Designing a minibinder against a bacterial acyltransferase

The target is a bacterial acyltransferase, or possibly one domain of it: MIDKGAELVIGDNVELRRNLEIRVHQSSKVEIQSNVRLDRGVRILSTNSATILLEEGVRVGLYSVLNGGDSIKVGRKSLISGFVYLQTSMHGFKNKEVEVQAQGYEHAPVRLESDCWLGTHVVVLPGVTLGKGVVVGSNAVVSKSVEEYKVVGGIPAKEIKERG

The starting binder is: GVTRKMLNALLLLMDSTGEMLEKVAPKDMTLEELQSHRKGQQEKYEYFKKNVKPEDLKELEEAFAEQQKQFDAAEKRIKAAQ

The two are predicted to dock like this:
């Protein structure tokens, strides 16, 4: 689904498997560069004026969700396993007189640099940047940005070691 | 601990999961894949439950209970289609 004023750009040799969903709403953009592979059931949702960019050679595993209320970048050849959730939005909560569900949304971008590897069932929270070559263990909830070439895991994700 | 920002993001994640379970899972997801997803969500819930502020616990428990109903309904639909 693509709204008027929204843009979807798909590069060469992109593999889109069955039952995936790409929604580009309002004035947002989704760009999928060459050699990207999106497995079955993947959902890419772009709203507001966000840009979702999947750089060359990125792979996204089954049923993963890229929820782009703010921008998402997934850098070259990064590997996202199944059931991963990249979240750029959260419910507002600062007004104590209003239930959380009624306070609307706050947004912050999510960025993965090149060569990241996210295990299955990883959640990346709004405003997080993963530096080049970061590895995230399965089931982790990443609430803070991670410096390049770190291996992190757990809830909240914490450094386990460096690569190499 | 679990900050309010983390809790609010998890609550929105649970809302998104419900939509996927309703729209996609019954027609495409295997029972094995559904149960893997349920297990992943349960593990996160158990961590958050132990680590949220006491005043947030009820809200978290209610959201998780609703999510479990959504998983149960998806499971029934998948089994009925097999």
């Amino acid at each position: 689904m693509i709204d008027k004023g929204a843009e979807l750009v798909i590069g060469d040799n992109v593999e889109l498997r069955r039952n995936l969903e790409i929604r580009v709403h309002q004035s947002s953009k989704v760009e999928i560069q060459s050699n990207v592979r999106l497995d079955r059931g993947v959902r890419i949702l772009s709203t507001n004026s966000a840009t979702i960019l999947l750089e060359e050679g990125v792979r996204v595993g089954l049923y993963s969700v890229l929820n782009g209320g703010d921008s998402i970048k997934v850098g070259r050849k990064s590997l996202i396993s199944g059931f991963v959730y990249l979240q750029t939005s959260m419910h507002g909560f600062k007004n104590k007189e209003v239930e959380v569900q009624a306070q609307g949304y706050e947004h912050a971008p999510v960025r993965l640099e090149s060569d990241c590897w996210l295990g299955t069932h990883v959640v990346v929270l709004p405003g997080v940047t993963l530096g080049k070559g970061v590895v995230v263990g399965s089931n982790a909830v990443v609430s803070k940005s991670v410096e390049e070439y770190k291996v992190v895991g757990g809830i909240p994700a914490k450094e386990i070691k460096e690569r190499g | 601990g679990v900050t309010r920002k983390m809790l609010n993001a998890l609550l929105l994640l649970m809302d998104s999961t419900g939509e996927m379970l309703e729209k996609v899972a019954p027609k495409d997801m295997t029972l094995e894949e559904l149960q893997s997803h349920r297990k992943g969500q349960q593990e996160k819930y158990e961590y958050f439950k132990k680590n949220v502020k006491p005043e947030d616990l009820k809200e978290l428990e209610e959201a998780f209970a609703e999510q479990q109903k959504q998983f149960d309904a998806a499971e029934k639909r998948i089994k009925a289609a097999q």

All structures and binding outcomes described here are computed predictions, not measurements.

The first design combines L12V and E43A, which together don't move predicted binding. On binder helix 1, valine reaches the same target residues as leucine: Q87, S89, M90, H91 and Y105. On helix 2, alanine gives up the glutamate's hydrogen bond to target N139. Both the extra bulk and the bond seem dispensable, unless the edits offset each other. The starting design remains the incumbent, the best so far.

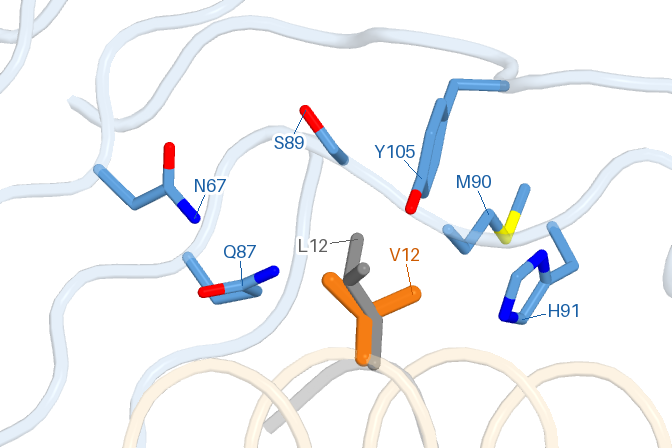
L12V beside target Q87, S89, M90, H91 and Y105, with the old side chain gray, the new one orange and target residues blue. Dashes in these pictures mark polar contacts in a single prediction; the discussion ignores those that don't recur across predictions.

The binder bearing K5T and D28E is predicted to underperform the incumbent. Binder K5 normally lies against target M90, while D28, in the loop after helix 1, forms salt bridges with target R18 and R40 and hydrogen bonds with N19 and Y63. A longer acid might fit that network poorly, but the new complex cannot be modelled reliably, and either edit could be responsible. Both are dropped.

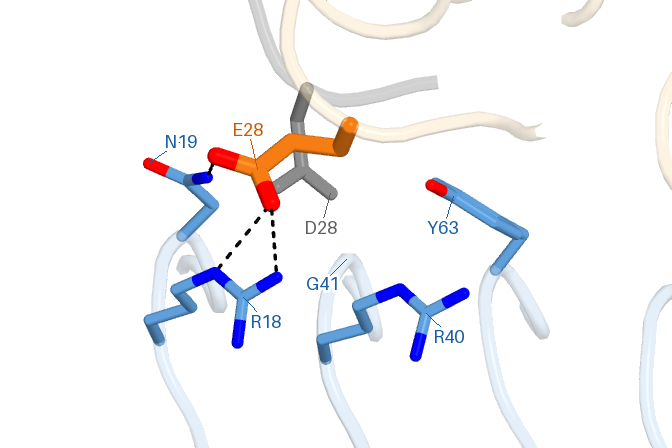
D28E among target R18, N19, R40 and Y63.

H37L with K44A likely makes a far looser binder than the incumbent, by prediction, and neither is kept. Binder H37 rests on target F83, and K44 hydrogen-bonds to the target's H121 backbone while lying across V123 and V141. Alanine has neither lysine's reach nor its amine, which could explain the loss. However, the edited binder's placement is uncertain, and H37L may share the blame.

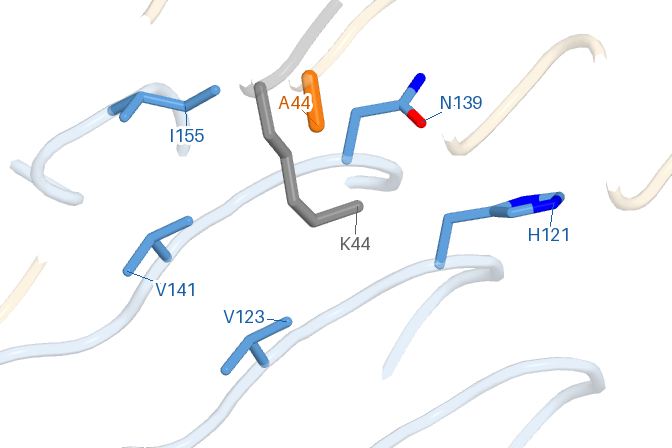
K44A with target H121, V123, V141 and I155.

Per the model, binding after S36A moves neither up nor down. The serine on helix 2 has a backbone hydrogen bond with target H121, whereas alanine only grazes that residue. Binder H37 picks up a hydrogen bond to the same histidine, perhaps compensating. The incumbent stands.

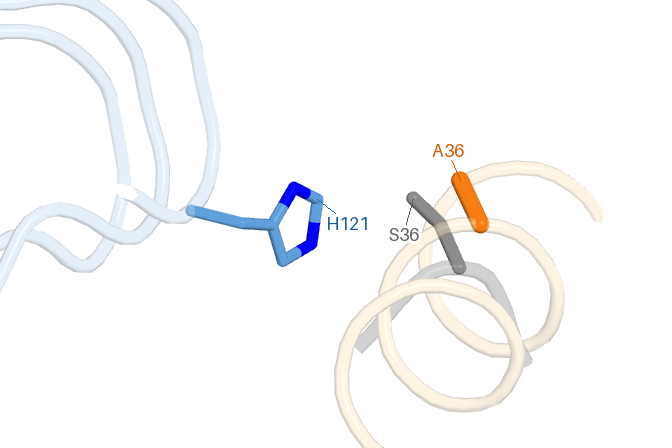
S36A next to target H121.

Following V24W, predicted binding is essentially unaltered. The loop valine touches target Y63, and tryptophan keeps that contact while extending to target N19. Meanwhile, binder M29 loses its backbone hydrogen bond with target Y63. There appears to be room for a large ring but no net reward, so valine stays.

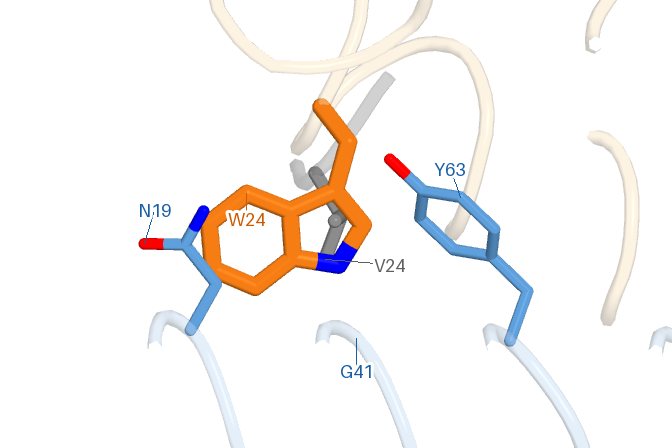
V24W near target N19, G41 and Y63.

R4V, near the start of helix 1, leaves computed binding about where it was. Arginine and valine both lean on target F93, suggesting that this contact needs only some hydrocarbon surface and can do without the positive charge. The edit is not carried forward.

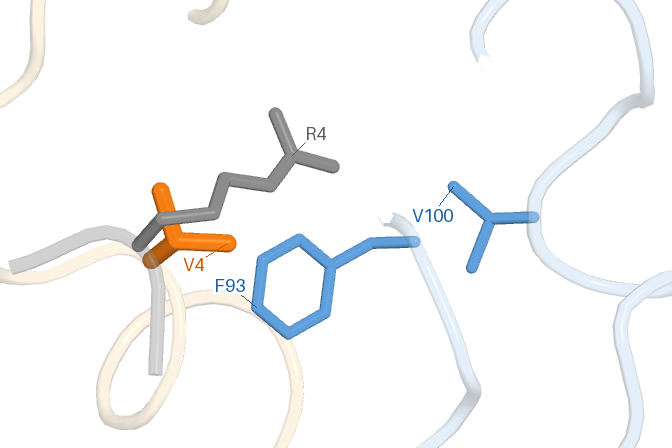
R4V with target F93 and V100.

The design carrying L11R performs like the incumbent in the prediction. Neither side chain makes a lasting contact with the target from this spot on helix 1, which probably explains why exchanging a hydrophobic residue for a charged one matters so little. Leucine is retained.

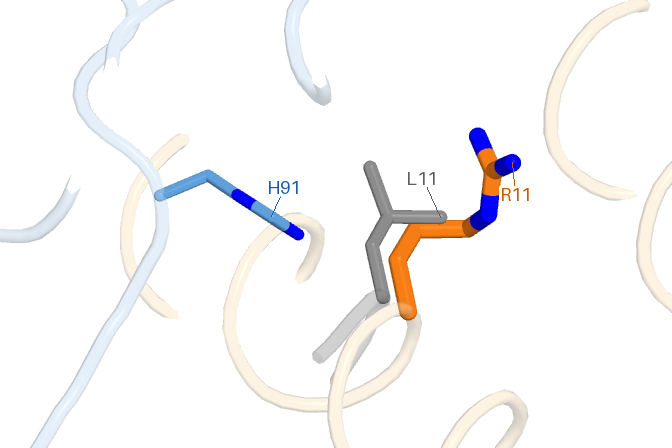
L11R shown with target H91.

G40S is expected to make the binder far tighter than the incumbent. The glycine on helix 2 only brushes target H121 and N139, whereas serine sits against the histidine and hydrogen-bonds to the asparagine. A small polar side chain seems to fill a gap here, and replacing glycine may also steady the helix. Binder M20 and E33 gain contact with target F83, although binder S36 and Y47 lose hydrogen bonds. This design becomes the incumbent.

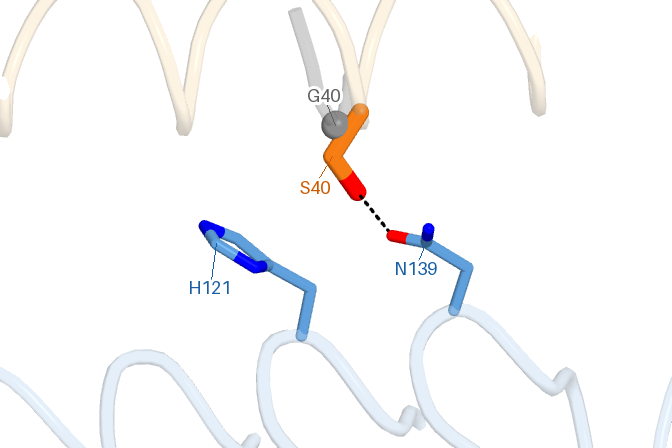
G40S alongside target H121 and N139.

With R4V and K44N, modelled binding moves downward from the new incumbent. Binder V4 keeps target F93 but loses V100. Asparagine at position 44 hardly reaches target V123, V141 and I155, and the lysine's hydrogen bond to the target's H121 backbone disappears, as does the one from binder S40 to target N139. Since R4V alone was neutral earlier, K44N is the likelier cause, though it is not tested separately. Both edits are discarded.

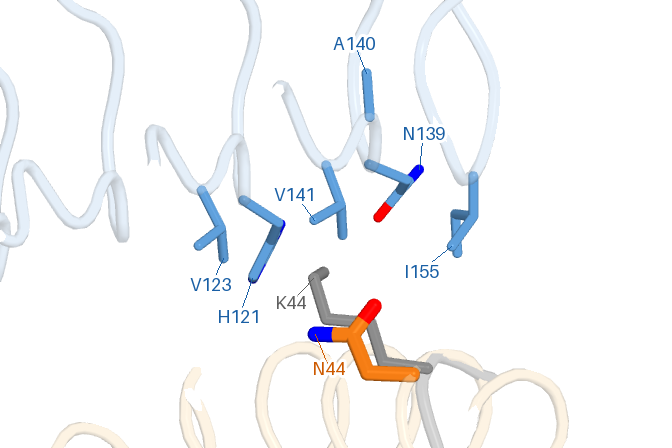
K44N among target H121, V123, N139, V141 and I155.

After E33D, predicted binding is reduced. Aspartate on helix 2 keeps both the salt bridge to target R40 and the contact with target F83, so the local partners don't explain the loss. Holding them with a shorter side chain may shift the binder unfavorably, and binder K23 does come near the like-charged target R23. Glutamate stays.

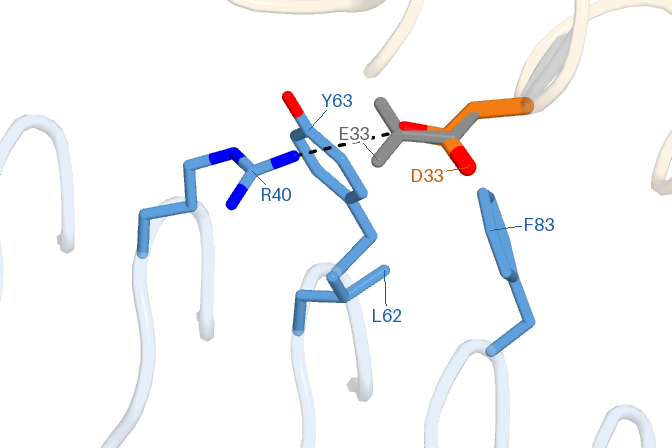
E33D with target R40, L62, Y63 and F83.

K27R, in the binder's loop, makes no appreciable difference to predicted binding. Lysine lies against target N19, while arginine finds no stable partner. Neighboring binder D28 takes up contact with that asparagine, which may cover the loss. The incumbent is unchanged.

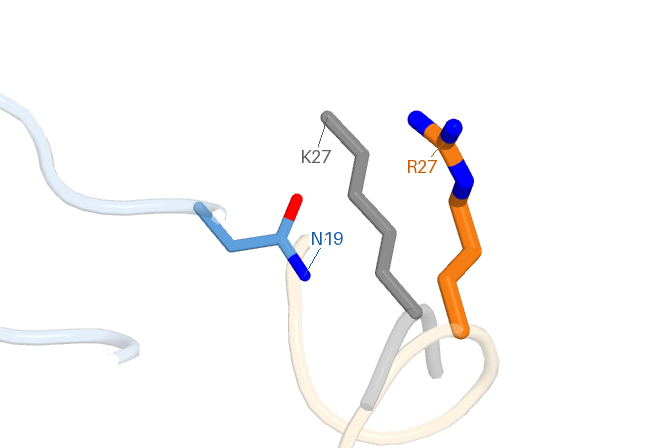
K27R beside target N19.

The binder with T17S is computed to perform about as well as the incumbent. Neither threonine nor serine engages the target consistently from this helix 1 position, so removing a methyl group plausibly costs little. Binder D28 gains polar contacts with target R40 and Y63 while some packing is lost, and the edit is not adopted.

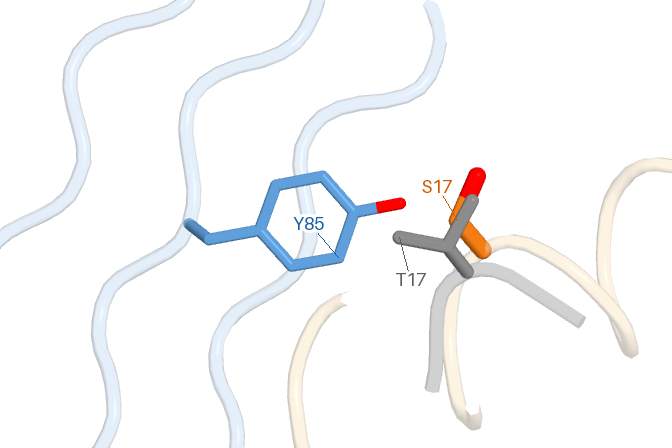
T17S near target Y85.

K5M with K27L is predicted to make the binder neither tighter nor looser. Methionine rests on target M90 as lysine does, consistent with a contact that a long aliphatic chain can supply. Leucine in the loop only skims target N19, again suggesting that binder K27 contributes little there. Neither edit is kept.

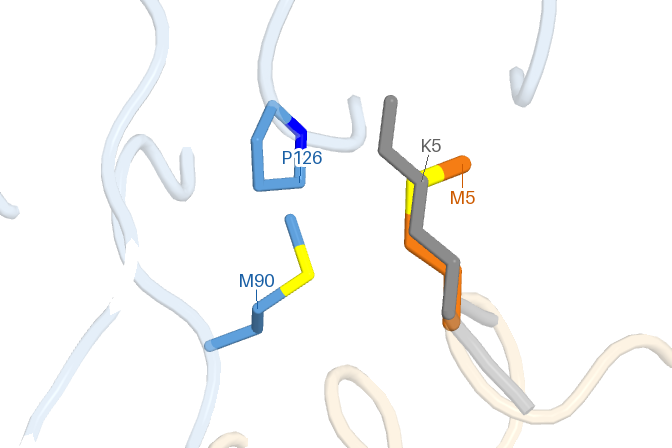
K5M with target M90 and P126.

Per the model, N8D moves binding upward from the incumbent. The asparagine on helix 1 hydrogen-bonds to the target's H91 backbone and touches H91, F93 and V100, yet aspartate makes only glancing contact with target M90 and H91. Farther away, binder D28 regains its salt bridge to target R40, and binder Y47 its hydrogen bond to the target's I155 backbone. The binder may be seated better overall, but each of those bonds has also returned in neutral designs, so the contacts don't settle the reason. N8D joins G40S in the incumbent.

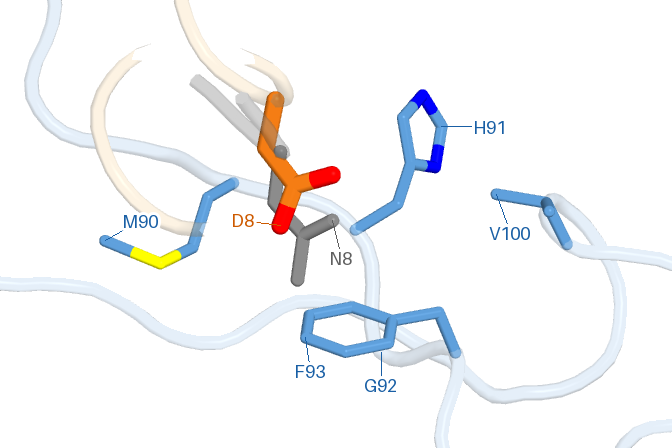
N8D beside target M90, H91, F93 and V100.

Following D15E, computed binding is about the same. Binder D15, on helix 1, hydrogen-bonds to target H91 in the starting design but has no persistent partner in the incumbent. Glutamate's extra reach finds none either, and aspartate stays.

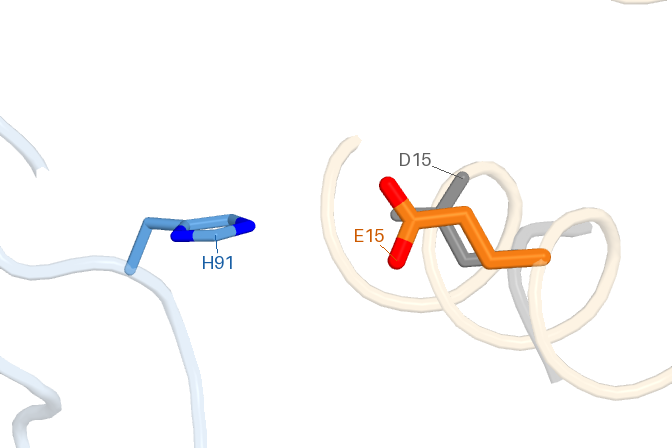
D15E shown with target H91.

T17I impairs predicted binding. Unlike threonine or serine at this position, isoleucine presses against target Y85. Other helix 1 contacts rearrange: binder S16 loses target Y85, binder M6 loses target P156, and binder A9 trades target L125 for P126. The bulkier side chain may nudge the helix out of its preferred position, so that the new contact costs more than it brings. The edit is dropped.

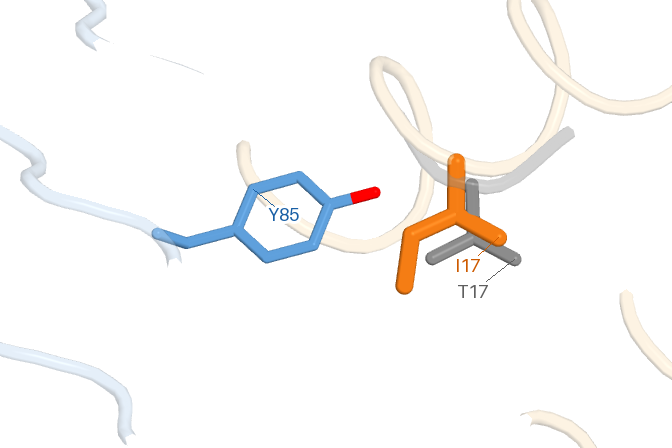
T17I next to target Y85.

The design bearing D56E roughly matches the incumbent in predicted binding. The position is on binder helix 3, away from the interface, and neither acid contacts the target. With the charge also conserved, there is little reason for a change, and the incumbent stands.

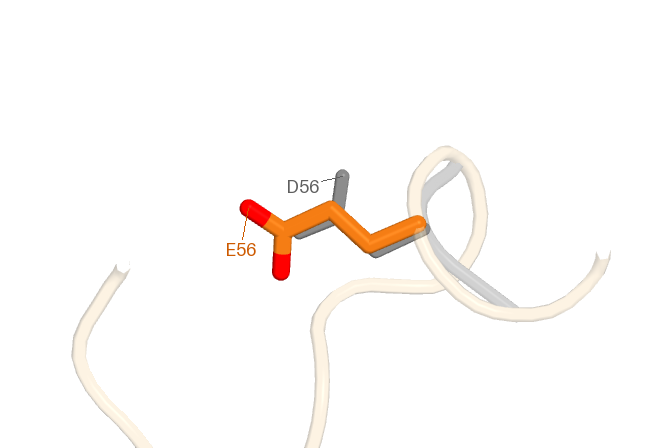
D56E, with no target residue close enough to be drawn.

A9I with L13Y is expected to give a tighter binder than the incumbent. On helix 1, alanine touches only target L125, whereas isoleucine spans target Y85, Q87, L125 and P126. One turn along, tyrosine preserves the leucine's contact with target Y85, adds V123 and hydrogen-bonds to the target's F83 backbone. The larger side chains appear to fill this mostly hydrophobic surface more completely, though their separate contributions are unknown. Both are carried forward.

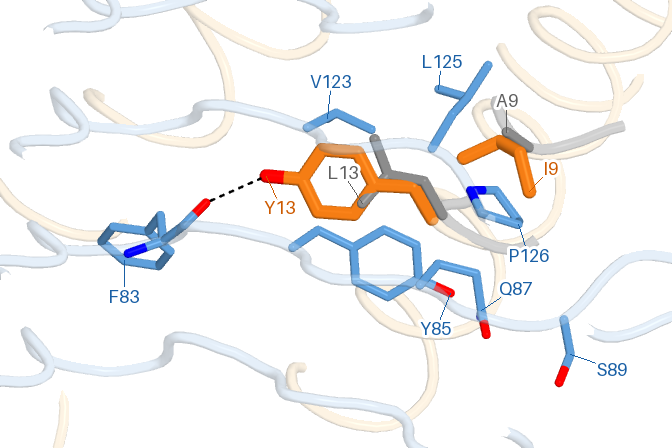
A9I and L13Y among target F83, Y85, Q87, V123, L125 and P126.

The best design overall carries N8D, A9I, L13Y and G40S, and is predicted to bind far better than the start, with a confidently modelled interface.

Its sequence is: GVTRKMLDILLLYMDSTGEMLEKVAPKDMTLEELQSHRKSQQEKYEYFKKNVKPEDLKELEEAFAEQQKQFDAAEKRIKAAQ

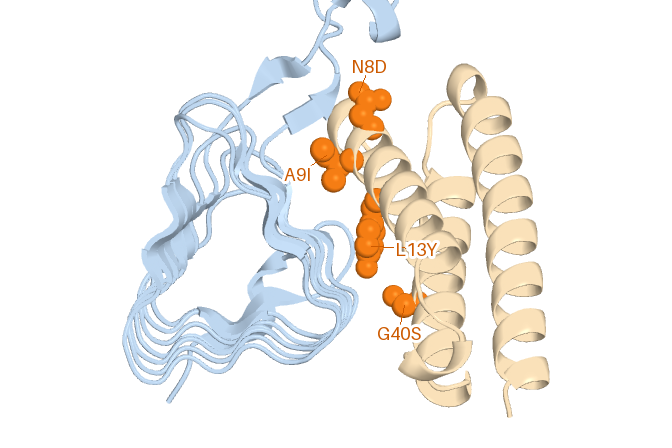
The whole final complex, with the target pale blue, the binder pale orange and side chains that differ from the start as orange spheres.

The predictions favor a binder whose first helix covers the target's Y85, Q87, V123, L125 and P126. A branched hydrophobic residue at binder position 9, paired at 13 with an aromatic one able to hydrogen-bond, suits that surface. Bulk has to be placed with care, since position 17 does better as threonine or serine than as isoleucine. Aspartate is favored over asparagine at position 8, for reasons that remain unclear.

On helix 2, the clearest preference is for serine over glycine at position 40, giving a small hydrogen-bonding side chain against target H121 and N139. Binder position 33 favors the longer acid, glutamate, opposite target R40. Binder K44 is worth preserving for its ability to cross target V141 and I155 and reach the H121 backbone, as are binder H37 against target F83, binder K5 against target M90, and the loop's D28 beside target R18 and N19. The evidence for these last four comes only from paired edits.

The substitutions tried at binder positions 4, 11, 15, 24, 27, 36 and 56 offer little on their own. What the predictions discourage is shortening the side chains at 33 and probably 44, crowding target Y85 from position 17, or leaving position 40 without a side chain.